The target was a ribonuclease HI family protein from Staphylococcaceae, a member of a family known for cutting the RNA in RNA–DNA hybrids. Its site ran from a strand and loop across neighbouring helices, mixing aromatic side chains with polar and charged ones. The binder was a nanobody, which approached mainly through its CDR2 and CDR3 loops.

Target sequence: MATVHIDAATRQNPHISVGAVIIKDETTHEFTSVFHHIDNNEAEWATLIFALEKSIELNIKQAIIYTDSQIVVDSIEKRFAKDPRFKQYLTTYVNYETKFDLLLVSFITREHNKHADHLAKTELYKYLNK

Starting nanobody: QVQLQESGGGLVQAGGSLRLSCAASGQTFSRLNMGWFRQAPGKEREFVALITRIVDITYYADSVQGRFTISRDNAETTVYLQMNSLKPEDTAVYYCAASTGFTRSYPENYDYWGQGTQVTVSS

Here is the predicted structure of the unmutated complex.
């Protein structure tokens, strides 16, 4: 079973987010992606989808995803999102779920998610100062 | 590196149909989110359709929902846009775009772009 930690860092002016994904299976893998024009809540969803894509590319069939976004966790548990933007992410999540034998998304506090938080912030800083 | 080349544009009467193709070369095609954008004169480039990598989930702009269909053929490394019930307001240059990361309706989230193909819908 792989463990996956995700976090997003967002800045206004310019409106840029970076999603960070840390996948631990037999080794540790780190990935980042830059997102334009999306707020922090949407960035958390985008980072989740990015994490699923990377897990599938690594042929991971069993994973637990840790996020500090309670909204993401709640929406997945309820299979419901009111905001049309998040409905589309949830639909995408449900389709990705079929590629796993076991997939869990669980809440984690920011204090226990420091590696993903640091990676997201560091890569955002690098992107903005390149 | 990914290179994209659109084809299939042209002149069509309102109510007609047209199918655009976008041939891709380079990186593994199945790992690309593929999208179509369009740009009318004097307007910003706007999102038309997206098909996601891996699971092939499709998304459409409200203005084309129900009339346009995006699809992909991994064996031919090609993405298609079937455009039905065309209207004069669909007149634009259509661009194929690709991304290896997250992507939605914003052009800045796409890494690779084709040169565009003109679609003109007459009254």
């Amino acid at each position: 079973m792989a463990t996956v930690h995700i976090d997003a860092a967002t800045r206004q002016n310019p409106h840029i987010s970076v999603g960070a994904v840390i996948i631990k299976d037999e080794t540790t893998h780190e990935f980042t992606s830059v997102f334009h024009h999306i707020d922090n809540n949407e960035a958390e969803w985008a980072t989740l989808i990015f994490a699923l894509e990377k897990s599938i590319e690594l042929n991971i069939k069993q994973a637990i995803i840790y996020t500090d976004s309670q909204i993401v966790v709640d929406s997945i548990e309820k299979r419901f999102a009111k905001d049309p933007r998040f409905k589309q992410y949830l639909t995408t999540y449900v389709n990705y779920e079929t590629k796993f034998d076991l997939l869990l998304v669980s809440f984690i506090t920011r204090e226990h998610n420091k590696h993903a938080d640091h990676l997201a912030k560091t890569e955002l800083y690098k992107y903005l100062n390149k | 590196q990914v290179q994209l080349q659109e084809s299939g544009g042209g002149l069509v009467q309102a109510g007609g149909s047209l199918r655009l193709s976008c041939a891709a070369s380079g990186q593994t095609f199945s790992r690309l989110n593929m999208g179509w954008f369009r740009q009318a004169p004097g307007k910003e480039r706007e999102f038309v359709a997206l098909i996601t990598r891996i699971v092939d989930i499709t998304y459409y702009a409200d203005s084309v929902q129900g009339r346009f269909t995006i699809s992909r053929d991994n064996a031919e490394t090609t993405v298609y846009l079937q455009m039905n019930s065309l209207k004069p307001e669909d007149t634009a240059v259509y661009y194929c775009a690709a991304s290896t990361g997250f992507t939605r309706s914003y052009p800045e989230n796409y890494d690779y772009w084709g040169q565009g193909t003109q679609v003109t819908v007459s009254s």

All structures and binding changes here came from computational prediction, not experiment. Residues are numbered sequentially along each chain, without an antibody numbering scheme. Each step edited the best design so far, the incumbent, and was compared with it.

## Step 1: E108N and N109D

In CDR3, E108 lay against target H36 and H37 and hydrogen-bonded to H37, while N109 touched H36 and bonded to its backbone. Once E108N and N109D were introduced, the nanobody became a weaker predicted binder, and both were dropped. The variant had no reliable pose. Shortening one side chain and removing the other's hydrogen-bond donor may have loosened the hold on the histidines.

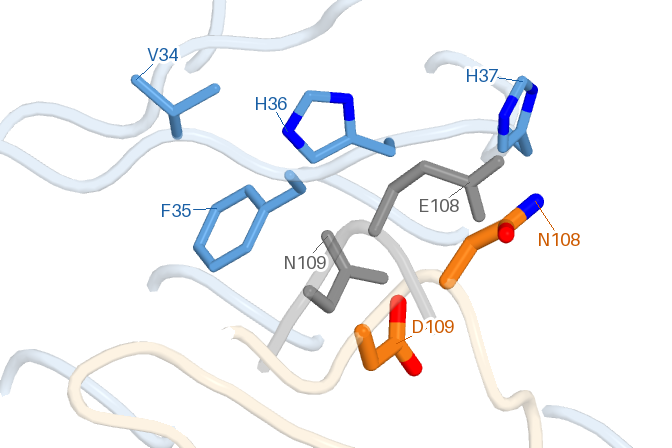
E108N and N109D beside target H36 and H37, with old side chains gray, new ones orange and target residues blue. Only one of the repeated predictions is pictured each time, with dashes for its possible hydrogen bonds; only those that persist from model to model count as bonds in the text.

## Step 2: R53E and S105T

Binder R53, in CDR2, formed salt bridges with target E53 and E57, sat near the like-charged K54, and made a backbone hydrogen bond with Y96. S105, in CDR3, had no consistent contact. The prediction was that R53E with S105T strengthened binding, and both entered the incumbent.

The new glutamate kept the backbone bond but faced two target acids, and T105 still touched nothing consistently. Elsewhere, binder N33 gained a hydrogen bond to target E53 and binder I57 reached Y96, while R104 stopped resting on Q88. These shifts may have compensated, but the contacts did not readily explain the gain, and neither edit could be credited alone.

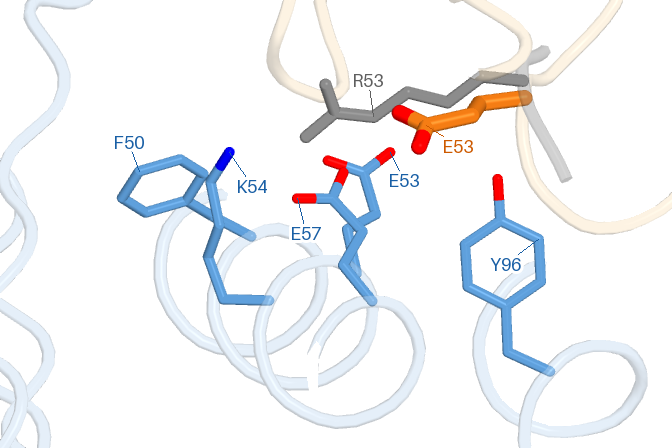
R53E near target E53, K54, E57 and Y96.

## Step 3: I57L

Binder I57, in CDR2, rested on T92, N95 and Y96 of a target helix. With I57L, the nanobody was expected to bind more readily, and the edit was kept. Leucine held T92 and N95 and exchanged Y96 for T91. Branching one carbon farther from the backbone probably suited this stretch of helix better.

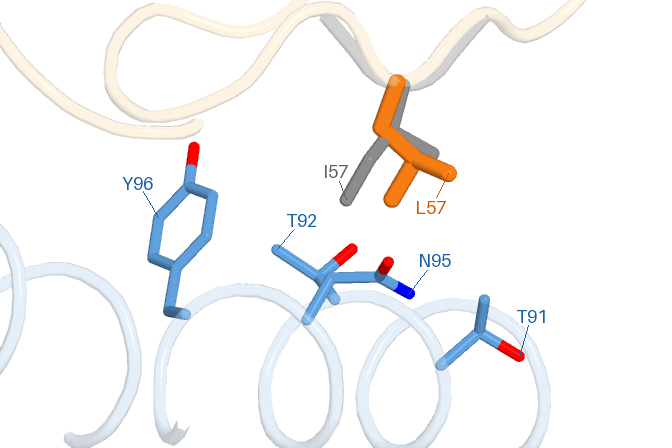
I57L against target T91, T92, N95 and Y96.

## Step 4: L57M

L57M replaced the leucine now lying across target T91, T92 and N95. Once it was introduced, the modelled binding became much weaker, and leucine stayed. Methionine lost T92, and binder Y59 lost its bond to the Q88 backbone, although V55 picked up N95. A flexible, unbranched chain apparently filled the space less well.

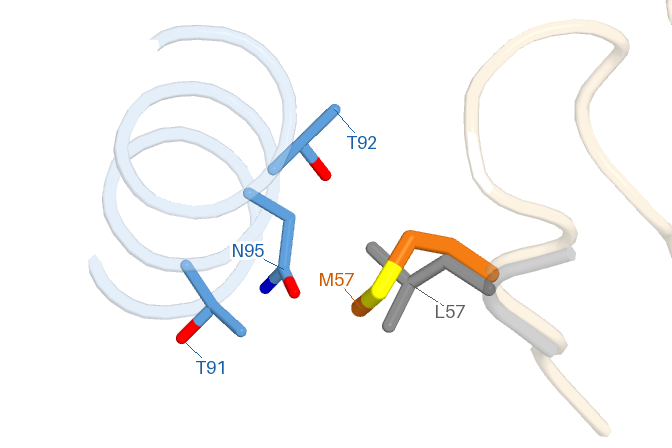
L57M beside target T91, T92 and N95.

## Step 5: I54N

Binder I54, in CDR2, nestled among target E53, I56, Y96 and K99. I54N was predicted to weaken binding greatly and was discarded. No dependable pose emerged. The isoleucine had probably covered a nonpolar patch formed by I56, the Y96 ring and the carbon stems of the charged residues, a poor setting for an amide.

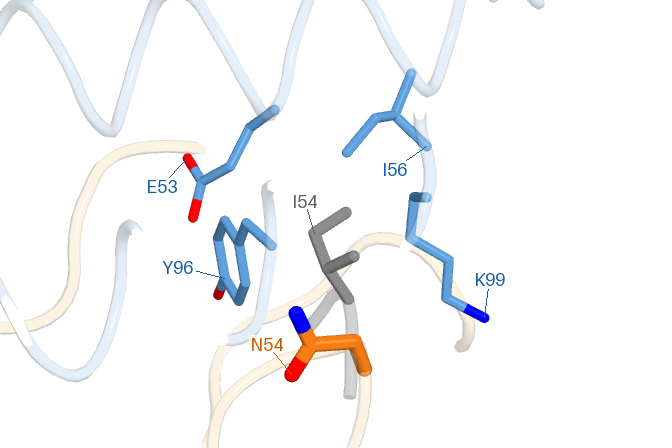
I54N laid onto the incumbent's pose, among target E53, I56, Y96 and K99.

## Step 6: F102L and Y106L

In CDR3, F102 pressed against target I49, Y89 and T92, with a backbone hydrogen bond to E53, while Y106 leaned on H37. Carrying F102L and Y106L, the nanobody was expected to bind far less readily, so neither was retained. Its placement became uncertain. Two aromatic rings had gone at once, and either loss could have been responsible.

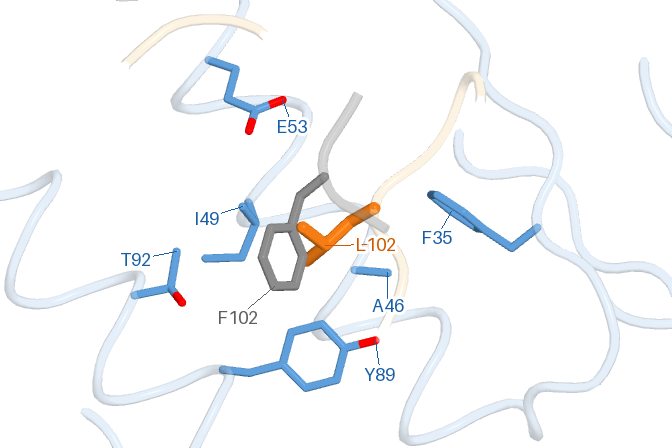
F102L near target I49, E53, Y89 and T92.

## Step 7: N33K and F102K

Binder N33, in CDR1, hydrogen-bonded to target E53, and F102 occupied the patch at I49, Y89 and T92. Once N33K and F102K were introduced, the nanobody became a much weaker predicted binder, and the incumbent stood. There was no trustworthy pose. Lysine might pair with the target's acid, but placing a charge in the phenylalanine's largely nonpolar seat was plausibly costly.

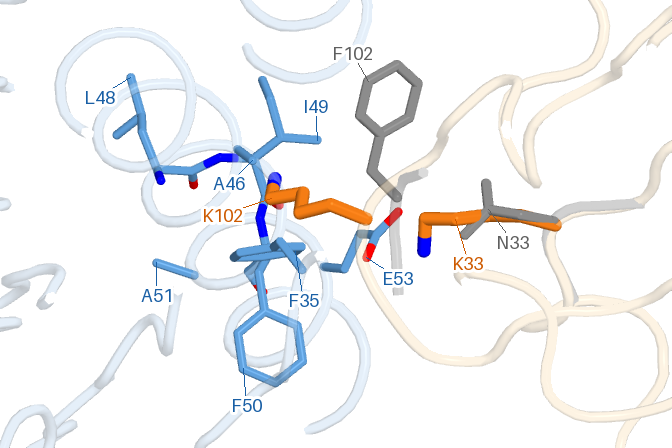
N33K and F102K laid onto the incumbent's pose, near target F35, I49, F50 and E53.

## Step 8: Y106F

Y106F removed only the hydroxyl from the CDR3 ring resting on target H37. The model suggested that this weakened binding sharply, and tyrosine was retained. Phenylalanine still touched H37, and binder V55 gained contact with N95, so the contacts did not explain the drop. The hydroxyl seemed to matter despite having no identified partner.

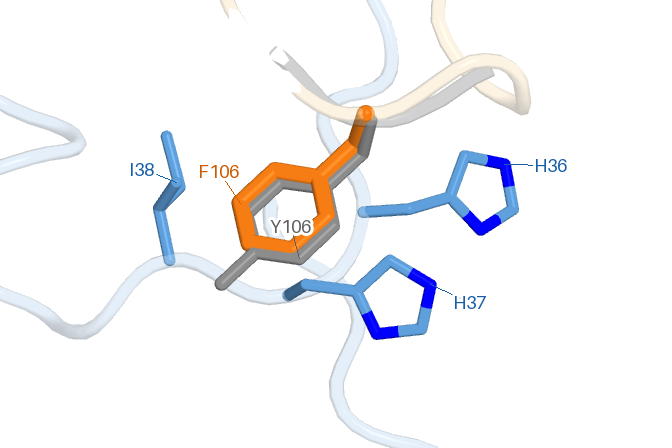
Y106F beside target H36, H37 and I38.

## Step 9: F102L

This step changed only F102, the ring against target I49, Y89 and T92. With F102L, the nanobody was predicted to bind far less readily, and the edit was rejected. The pose was again uncertain. This edit alone could therefore account for the loss in step 6. Hydrophobicity was apparently insufficient without the broad, flat ring.

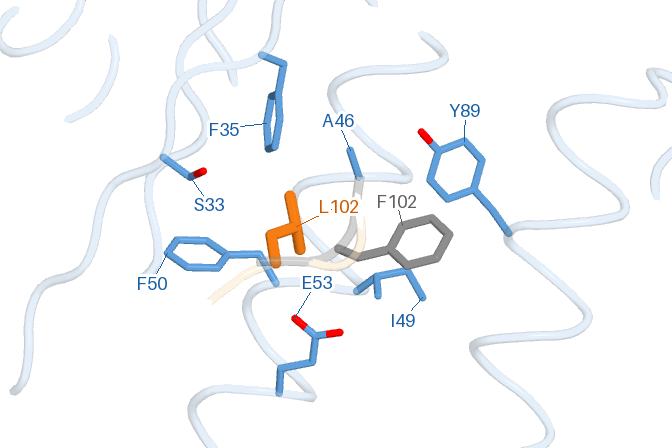
F102L among target F35, I49, F50, E53 and Y89.

## Step 10: Y59S and R104I

Y59, in CDR2, lay on target Q88 and hydrogen-bonded to its backbone and to T92. R104, in CDR3, formed a salt bridge with target E42. Once Y59S and R104I were introduced, predicted binding became weaker, and both were set aside.

Serine only grazed Q88, and isoleucine only brushed I38 and Y89. The binder's E53 was no longer close to the target's E53, but any relief evidently fell short. Losing two long polar side chains probably caused the decline, in unknown proportions.

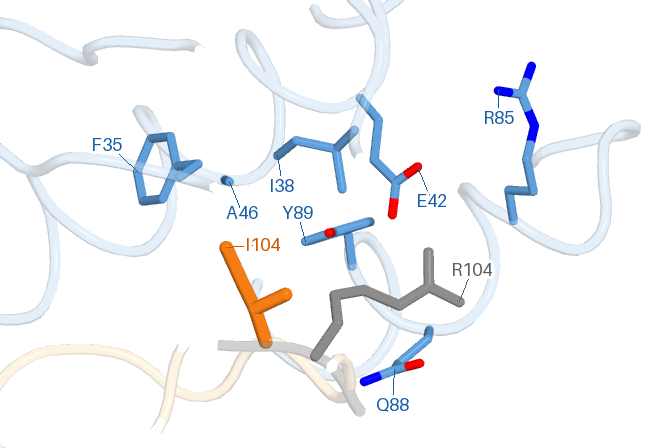
R104I near target I38, E42, R85, Q88 and Y89.

## Step 11: T52S and I54A

In CDR2, T52 touched target Y96, and I54 met E53, I56, Y96 and K99. The prediction was that T52S with I54A weakened binding severely, and neither went forward. The variant could not be placed with confidence. Both edits stripped carbon from around Y96, which fitted the need for nonpolar bulk inferred in step 5, though their effects were not separated.

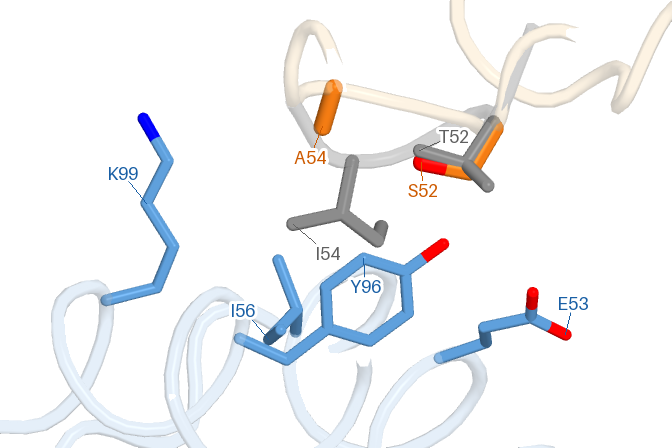
T52S and I54A laid onto the incumbent's pose, near target E53, I56, Y96 and K99.

## Step 12: L57F and Y106F

Binder L57 spanned target T91, T92 and N95, while Y106 met H37 at the other end of the site. With L57F and Y106F, the nanobody was expected to bind much less readily, and the pair was dropped. No reliable pose remained. Since Y106F had been damaging alone, this said little about phenylalanine at position 57.

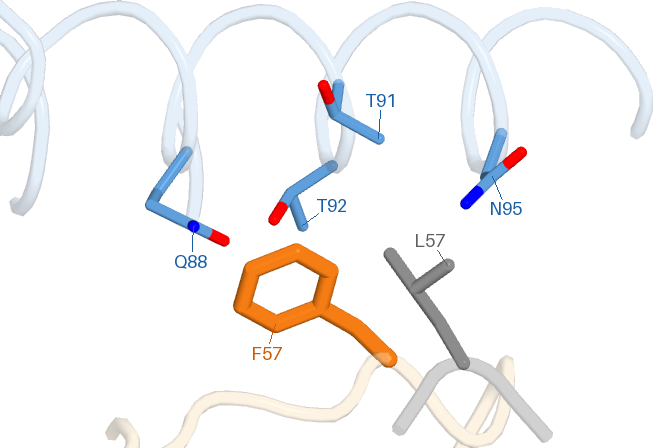
L57F beside target Q88, T91, T92 and N95.

## Step 13: E108G

Binder E108 touched target H36 and hydrogen-bonded to H37. Once E108G was introduced, the nanobody became a weaker binder in the model, so glutamate stayed. Glycine scarcely reached H36, although binder Y106 gained contact there. The lost hydrogen bond, and perhaps a floppier loop, were the likely costs.

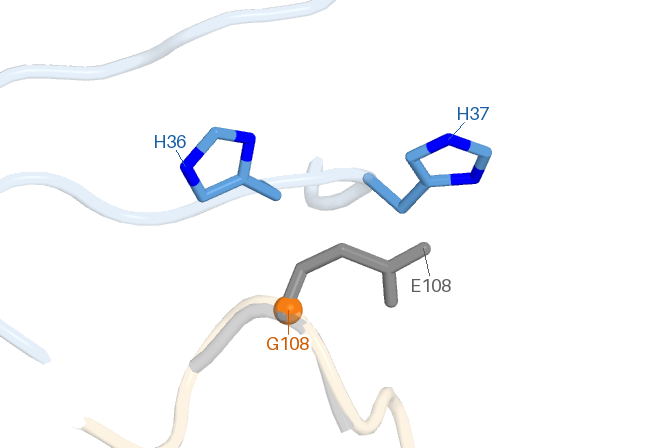
E108G beside target H36 and H37.

## Step 14: L57H

L57H put a polar ring in place of the CDR2 leucine on target T91, T92 and N95. It was predicted to weaken binding greatly and was not kept. The pose became uncertain. Although those target residues were polar, leucine had probably been using their carbon surfaces, which histidine matched poorly.

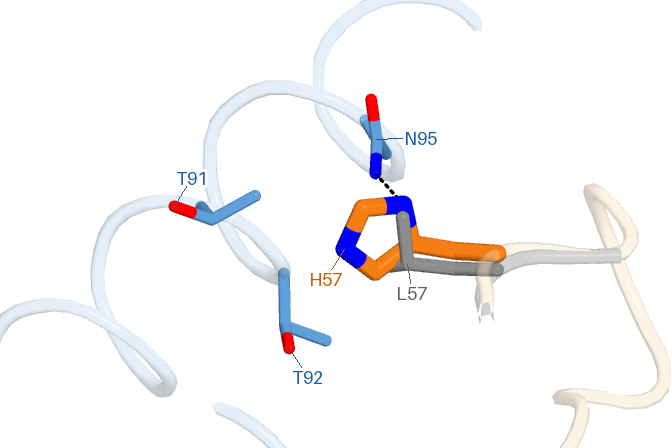
L57H near target T91, T92 and N95.

## Step 15: L57Y

L57Y offered a larger ring to the same target residues, T91, T92 and N95. The nanobody was now expected to bind far less readily, and leucine remained. Again there was no dependable pose. Taken with isoleucine, methionine and histidine, this suggested that the position required leucine's compact, branched shape.

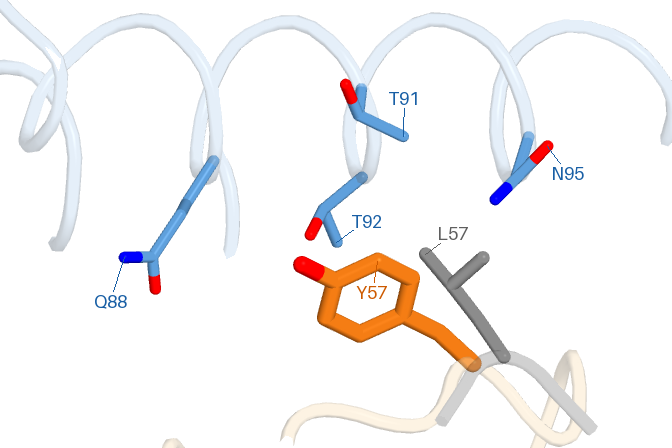
L57Y near target Q88, T91, T92 and N95.

## Step 16: G101R

Binder G101, in CDR3, made only glancing contact with target F50 and E53. Once G101R was introduced, the nanobody became a much tighter predicted binder, and this variant became the incumbent.

Arginine hydrogen-bonded to target S33 and the V34 backbone, and lay against F35 and F50. It probably filled space that glycine had left empty. Arginine suits such a spot because its long stem and flat, charged tip can rest on aromatic rings while donating hydrogen bonds to a strand.

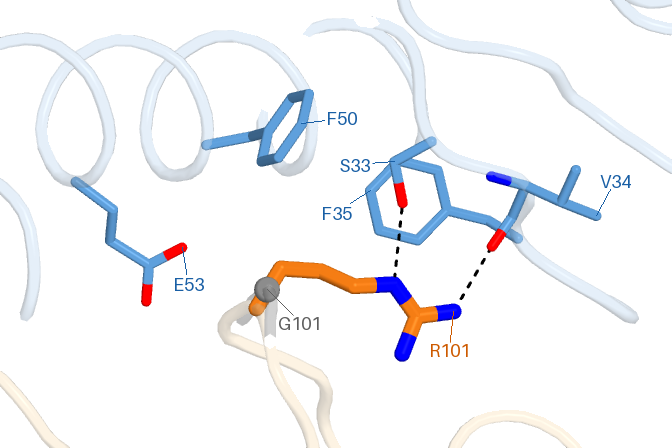
G101R among target S33, V34, F35 and F50.

## Step 17: Y59F

Binder Y59 rested on target Q88 and hydrogen-bonded to the Q88 and T92 backbones and the T92 side chain. The model indicated that Y59F weakened binding, and tyrosine stayed. The ring still met Q88, but the hydrogen bonds vanished. Binder T52 also lost Y96, R104 lost Y89, and E108 lost its bond to H37, suggesting that the hydroxyl helped seat the wider interface.

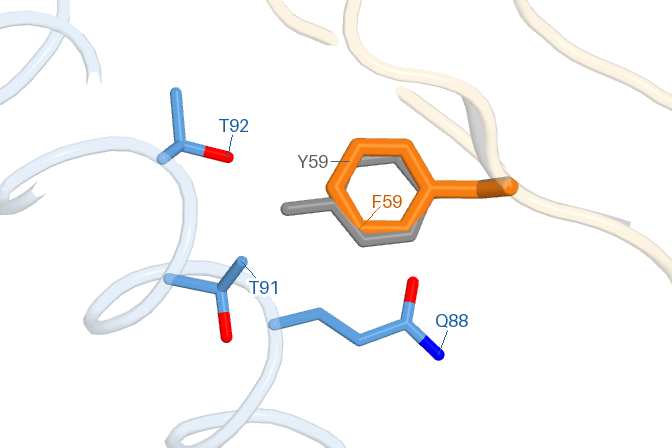
Y59F beside target Q88, T91 and T92.

## Step 18: F102N

F102N put a small amide in place of the CDR3 ring on target I49, Y89 and T92. With it, the nanobody was predicted to bind far less readily, and the incumbent stood. Its position on the target was unresolved. Like leucine and lysine, asparagine presumably could not reproduce the ring's fit.

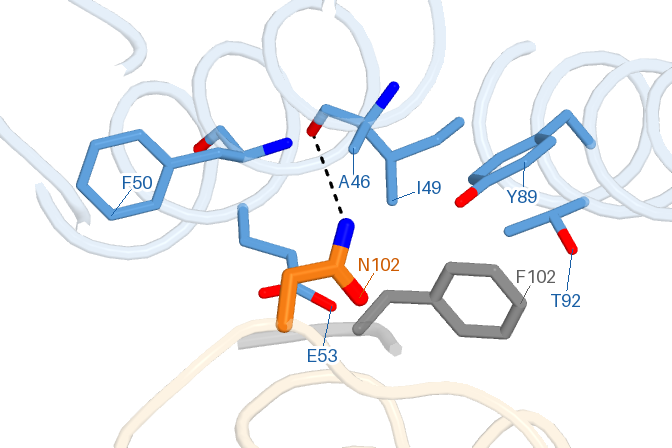
F102N near target I49, E53, Y89 and T92.

## What the target wanted from a binder

The best design came from step 16 and carried R53E, I57L, G101R and S105T. It had a confidently modelled interface and was predicted to bind far better than the starting nanobody.

Final nanobody: QVQLQESGGGLVQAGGSLRLSCAASGQTFSRLNMGWFRQAPGKEREFVALITEIVDLTYYADSVQGRFTISRDNAETTVYLQMNSLKPEDTAVYYCAASTRFTRTYPENYDYWGQGTQVTVSS

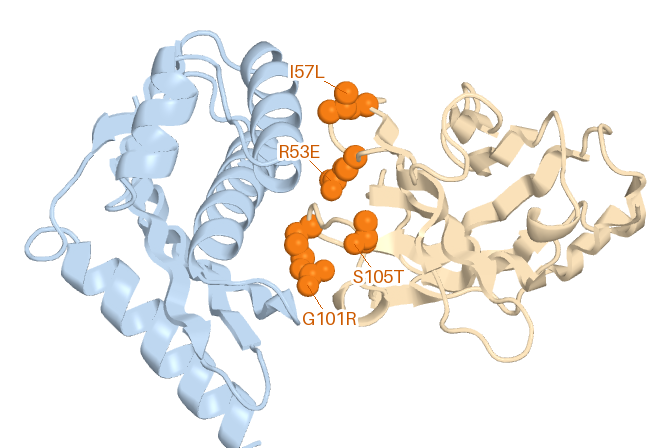
The final complex, with the target pale blue, the binder pale orange and side chains that differ from the start as orange spheres.

In CDR3, the predictions favored arginine at binder position 101, reaching the target's S33–F35 strand and F50, and phenylalanine at 102, against I49 and Y89. They also supported tyrosine at 106 and a hydrogen-bonding glutamate at 108, both beside target H37. R104, paired with target E42, and N109, bonded to the H36 backbone, looked useful but were changed only alongside other residues.

In CDR2, the predictions favored nonpolar bulk at 54 against target I56 and Y96, leucine at 57 across T91, T92 and N95, and tyrosine at 59 bonding to Q88 and T92. Glutamate at 53 and threonine at 105 were supported only as a pair.

The changes to avoid, by these predictions, were replacing the ring at 102 with a nonaromatic side chain, making 54 polar, putting methionine or a polar ring at 57, removing the side chain at 108, and taking the hydroxyl from either Y59 or Y106.